# Designing a minibinder against a DUF4844 domain-containing protein from Flavobacteriales

Target sequence: MTTSKIDKLKYLLVKEKFADSEWDKRGLIPSNLELCEHLENNLNDCINSLLNQTEKETPKKIKRILIQNMKSLNKSELDTEEKEFVCDYYHEISKIVEVDFKNELNKWLYGSILNSFIKISEFIKGKEKIIEITSQNCTKCNSKLETFILEKDENIPDSDFLIVKCKSCAEFNLIVNGPKIKRLRFGEYDLTEQLSRKDFDLEEAKTRLKQIQYFRK

Starting binder: RRRFEGVDPDDLWANGTPVRQLDFAVEEMEDLLAGRSDYEGYKGMSEEEYLQDLESRAESALEAIEQRFDN

All structures and binding outcomes here are computed predictions, not measurements.

## 1. What do L22F, D23E and E27Y do to binding?

In the binder's second helix, Leu22 touches target Tyr110 and Ile113, Asp23 touches Ile113, and Glu27 has no steady partner.

Predicted binding improves, and this mutant becomes the baseline. Phe22 additionally reaches target Leu114 and Phe117, Glu23 hydrogen-bonds to target Thr80, and Tyr27 grazes Ile113. The larger ring at 22 plausibly covers this hydrophobic face better, though no replacement is tested alone.

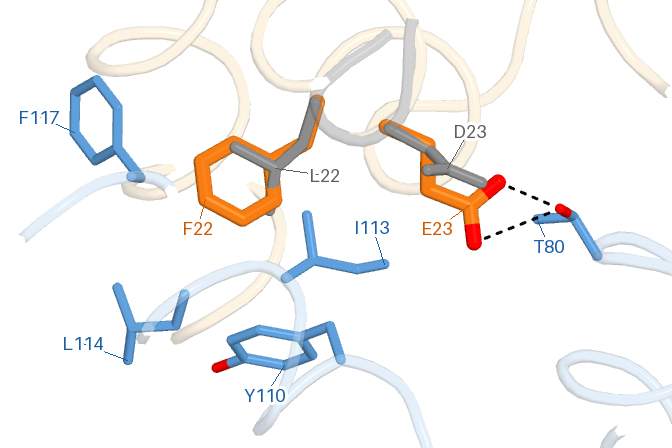
L22F and D23E beside target Thr80, Tyr110, Ile113, Leu114 and Phe117, with old side chains gray, new ones orange and target residues blue. These views use one predicted model apiece and draw its polar contacts as dashes; the text goes by what most predictions agree on, which may be fewer bonds.

## 2. True or false: do F69Y and N71I weaken predicted binding?

In the binder's tail, Phe69 nestles among target Cys87, His91, Lys102, Leu105 and Leu109, while Asn71 only brushes the surface around His91.

True, predicted binding weakens. Tyr69 loses target Cys87 and Leu109, and Ile71 stays peripheral. The added hydroxyl may fit poorly in this largely nonpolar pocket.

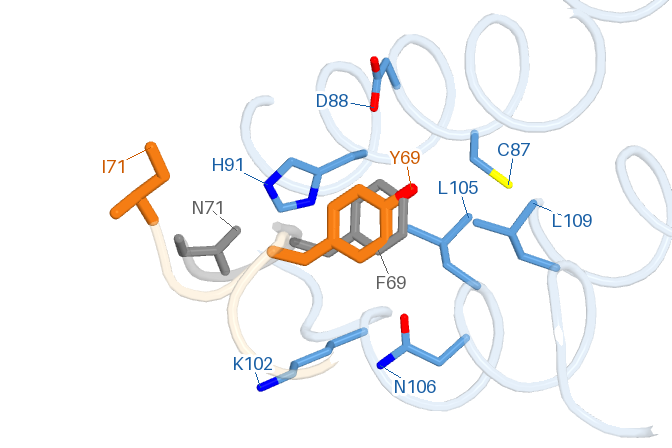
F69Y and N71I with target Cys87, His91, Lys102, Leu105 and Leu109.

## 3. Is the E23W, E48Q mutant predicted to be worse than the baseline?

Binder Glu23 hydrogen-bonds to target Thr80, and Glu48, in the third helix, forms a salt bridge with target Arg183.

Yes, it is predicted to be far worse. Trp23 adds target Leu109 and Tyr110 but loses the hydrogen bond, Gln48 loses the bridge, and the binder shifts. Extra bulk apparently cannot compensate, and may itself cause the shift.

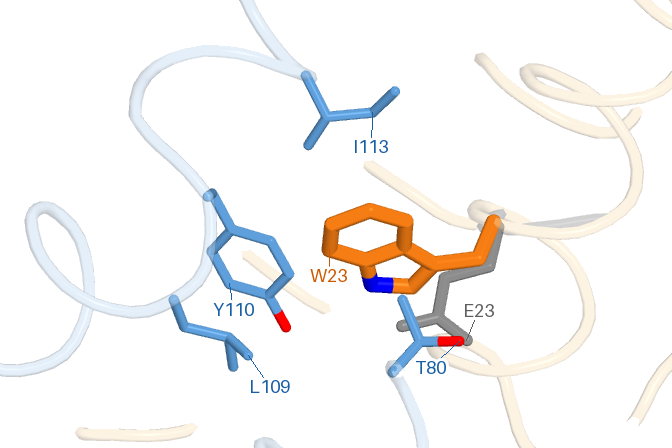
E23W with target Thr80, Leu109, Tyr110 and Ile113, the old binder overlaid on the new pose.

## 4. How would predicted affinity compare with T17S, Q67F and N71D?

Binder Thr17, in a loop, rests against target Glu84 and hydrogen-bonds to it. Binder Gln67 has no steady contact, and Asn71 only light ones.

Predicted affinity is much lower. Phe67 finds target Tyr110 and Asp71 skims target Lys102, but Ser17 lets go of Glu84 and the binder moves. Threonine's methyl group may help orient its hydroxyl.

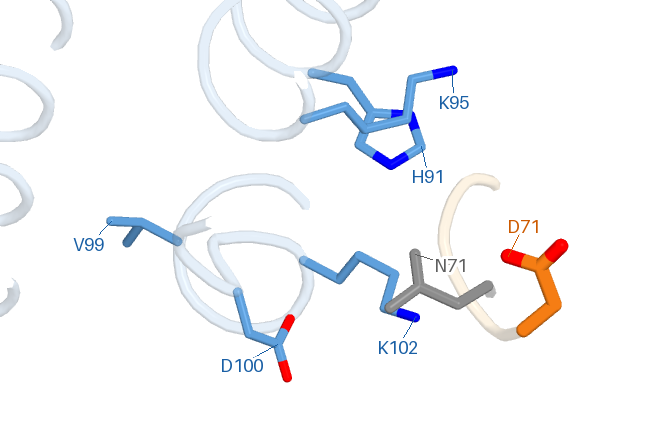
N71D near target His91, Lys95, Val99, Asp100 and Lys102.

## 5. How do E30K and E59W alter recognition?

Binder Glu30 lies against target Ile120, and binder Glu59 against target Phe117.

Predicted recognition is essentially unchanged, so the baseline stays. Lys30 and Trp59 keep the same partners, suggesting that these contacts need some nonpolar surface more than a particular charge.

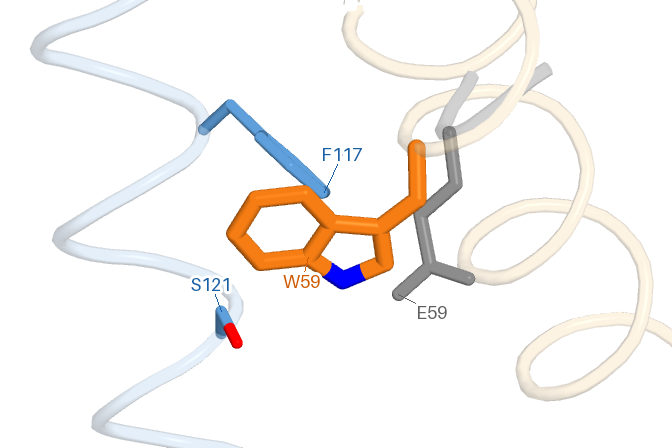
E59W beside target Phe117 and Ser121.

## 6. Would E59Q and I65R be expected to hurt binding?

Both sit in the binder's third helix, Glu59 against target Phe117 and Ile65 against target Tyr110.

Yes, they are predicted to hurt. Gln59 hardly reaches Phe117, while Arg65 trades Tyr110 for target Leu109 and a salt bridge with target Asp88. The binder shifts, so the new bridge may come at the expense of the overall fit.

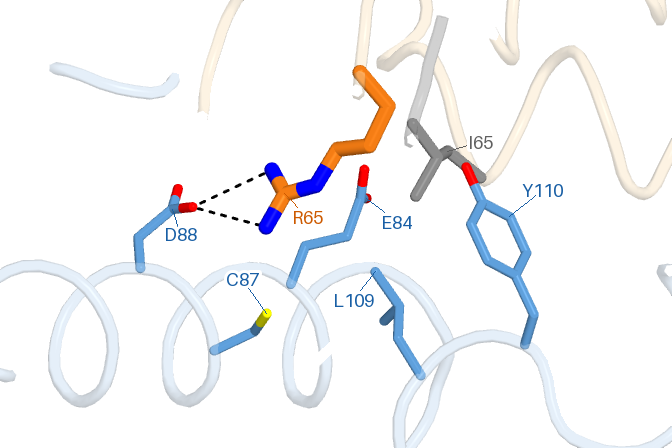
I65R among target Glu84, Cys87, Asp88, Leu109 and Tyr110.

## 7. What is the binding outcome of L12V and D53Y?

Neither Leu12, in the binder's first helix, nor Asp53, in its third, contacts the target steadily.

Predicted binding improves, and both replacements join the baseline. Val12 remains off the interface, and Tyr53 lightly touches target Leu191. So little new contact does not readily explain the gain.

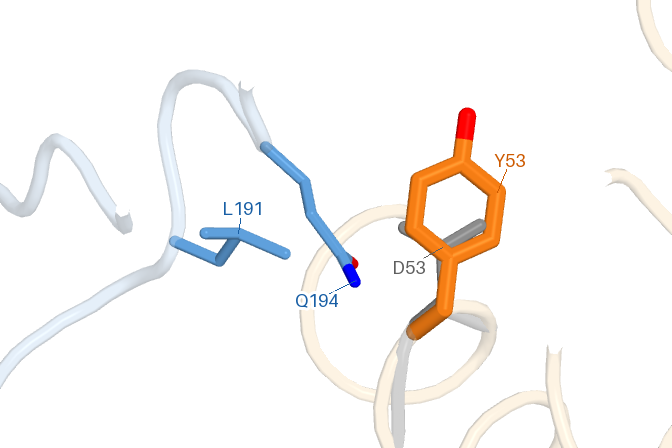
D53Y near target Leu191 and Gln194, the old binder overlaid on the new pose.

## 8. True or false: is the L33P, R68G mutant predicted to be a weaker binder?

Binder Leu33 meets target Ile120 and Ile124. Binder Arg68 forms salt bridges with target Glu84 and Asp88, despite the like charge of target Arg26 nearby.

True, it is predicted to be much weaker, with no reliable placement on the target. Proline and glycine both tend to destabilise helices, and glycine also removes the bridging charge. Either replacement could be responsible.

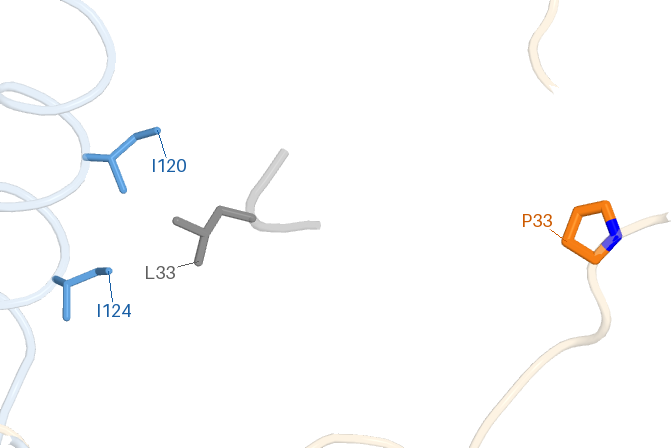
L33P with target Ile120 and Ile124, the mutant overlaid on the baseline pose.

## 9. Is the V19W, R68F mutant predicted to bind worse than the baseline?

Val19, in the binder's second helix, fits against target Thr80, Glu84 and Leu109, and binder Arg68 pairs with target Glu84 and Asp88.

Yes, far worse in the prediction, which yields no trustworthy complex. Tryptophan may overcrowd valine's space, and phenylalanine offers the two acids no charge.

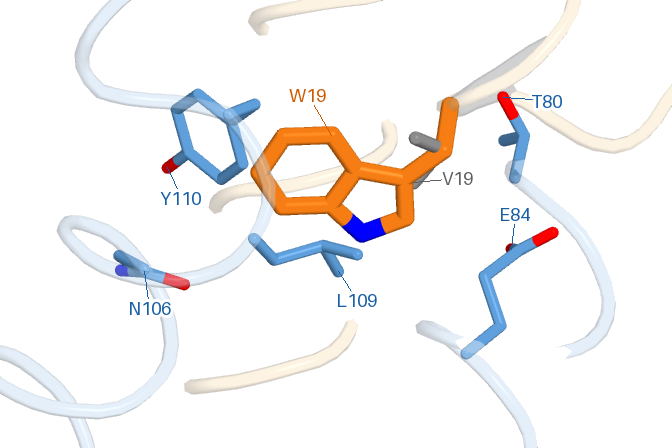
V19W among target Thr80, Glu84, Leu109 and Tyr110, the mutant overlaid on the baseline pose.

## 10. Imagine adding Y27M and Q52E: how would computed affinity compare?

Binder Tyr27 now leans on target Ile113. Binder Gln52 touches target Arg185 and hydrogen-bonds to the backbone of target Leu184.

Predicted affinity is comparable, and the baseline is kept. Met27 only brushes Ile113 and Glu52 has no steady partner, so the original contacts seem dispensable.

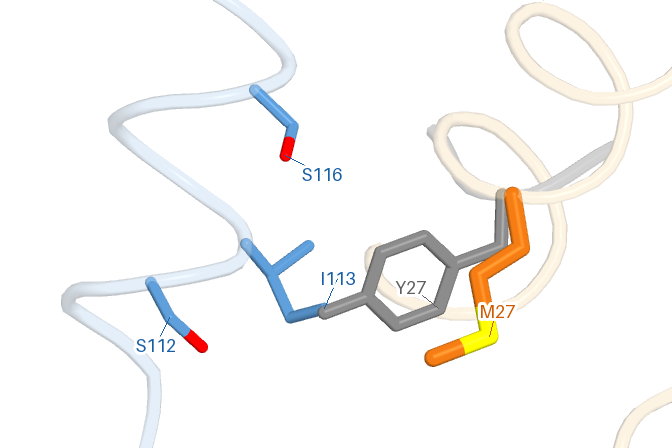
Y27M beside target Ser112, Ile113 and Ser116.

## 11. How does recognition change with L51I and I65A?

In the binder's third helix, Leu51 has no steady target contact, while Ile65 touches target Tyr110.

Predicted recognition improves, giving a new baseline. Ile51 grazes target Ile124, Ala65 still meets Tyr110, and binder Val19 gains contact with that ring too. A smaller side chain at 65 may let the binder settle around it, although L51I could also contribute.

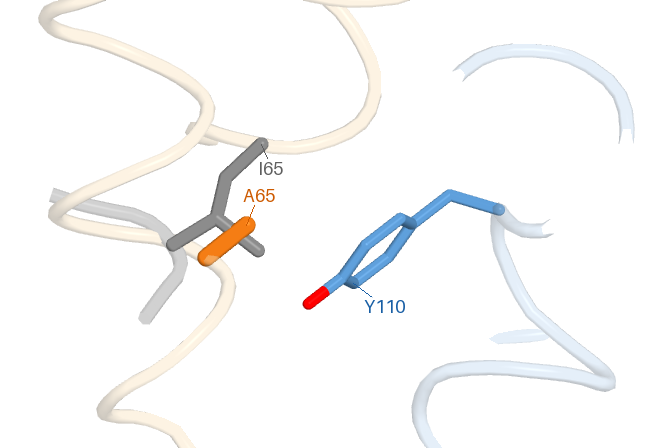
I65A next to target Tyr110.

## 12. Would R2F, F22H and E66Y hurt the binder's modelled grip?

Binder Arg2 has no steady target partner. Binder Phe22 covers target Tyr110, Ile113, Leu114 and Phe117, and binder Glu66 lies along target Lys102.

Yes, they are predicted to hurt badly, leaving the binder's position uncertain. Polar histidine probably suits the hydrophobic patch poorly, but the other replacements may share the blame.

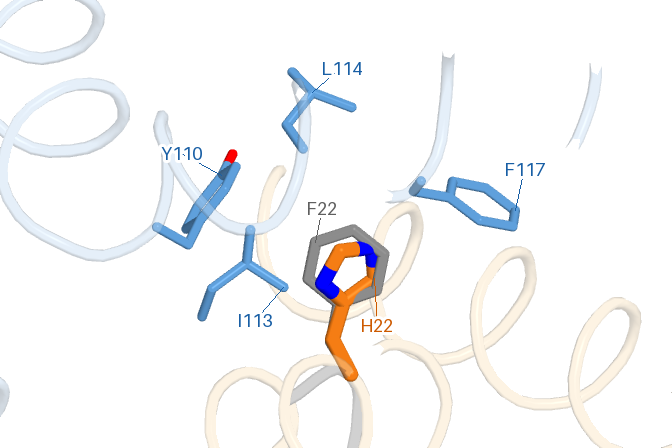
F22H against target Tyr110, Ile113, Leu114 and Phe117, the mutant overlaid on the baseline pose.

## 13. What happens to binding with Q52R and R68K?

Binder Gln52 contacts target Leu184 and Arg185, while binder Arg68 bridges to target Glu84 and Asp88.

Predicted binding barely changes, and neither replacement is kept. Arg52 gives up those contacts and sits near the like-charged target Arg183. Lys68 preserves both salt bridges, suggesting that positive charge is what counts there.

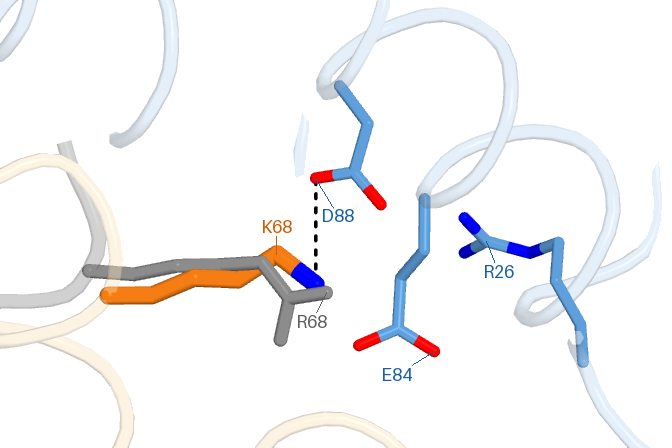
R68K with target Arg26, Glu84 and Asp88.

## 14. True or false: do T17K and R68Y make computed binding weaker?

Binder Thr17 hydrogen-bonds to target Glu84, one of the two acids paired with binder Arg68.

True, predicted binding is far weaker. Lys17 bridges to target Asp88 but approaches target Arg26 and loses the hydrogen bond. Tyr68 offers only a hydrogen bond to Asp88. Moving the positive charge to 17 apparently cannot replace the original arrangement.

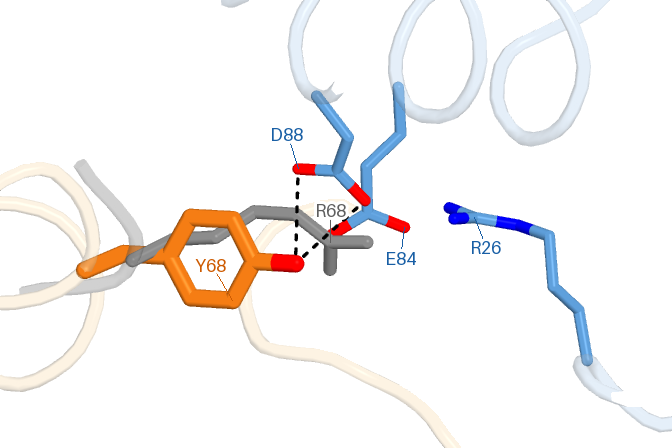
R68Y with target Arg26, Glu84 and Asp88.

## 15. Is the F22Y, E48I, R68W mutant expected to be worse at binding?

Binder Phe22 occupies the patch around target Tyr110 and Phe117, Glu48 pairs with target Arg183, and Arg68 with target Glu84 and Asp88.

Yes, it is predicted to be far worse, and no dependable arrangement emerges. The replacements remove three salt bridges and bring a hydroxyl to a hydrophobic patch, costs that cannot be separated here.

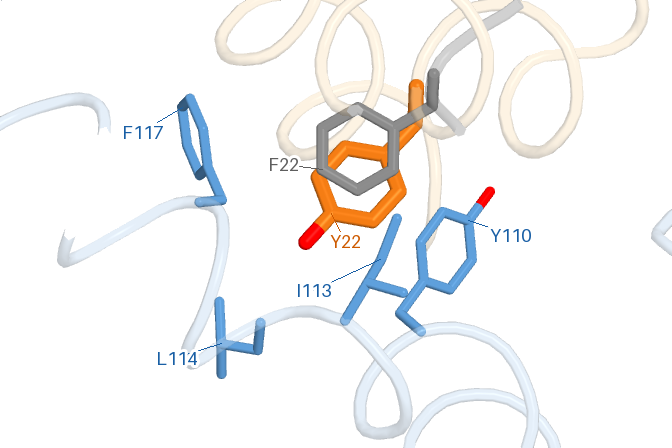
F22Y against target Tyr110, Ile113, Leu114 and Phe117, the mutant overlaid on the baseline pose.

## What does this target want from a binder?

Mutant 11 is the best overall, with predicted binding far better than the start. It carries L12V, L22F, D23E, E27Y, L51I, D53Y and I65A.

Final binder: RRRFEGVDPDDVWANGTPVRQFEFAVYEMEDLLAGRSDYEGYKGMSEEEYIQYLESRAESALEAAEQRFDN

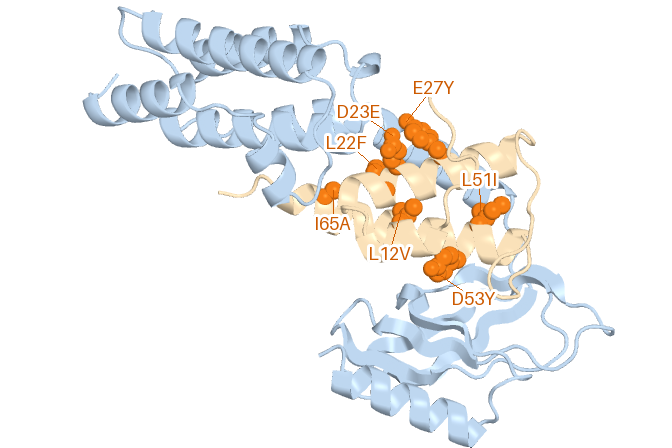
The final complex, target pale blue and binder pale orange, with side chains that differ from the start as orange spheres.

The predictions favor hydrophobic coverage of the target's helical face from Leu109 to Ile124, supplied by binder Val19, Phe22, Val26, Met29, Leu33, Leu62 and a small Ala65. Binder Phe69 suits the pocket near target Leu105.

They also favor arginine or lysine at binder position 68, facing target Glu84 and Asp88. Every mutant lacking that charge fares far worse, though each carries other replacements. Binder Thr17, Glu23 and Glu48 appear worth keeping for target Glu84, Thr80 and Arg183, respectively, while binder positions 27, 30, 52 and 59 tolerate some variety.

With the same caution about grouped replacements, the predictions argue against tryptophan at binder positions 19 and 23, polar rings at 22 and 69, arginine at 65, and helix breakers at 33 and 68.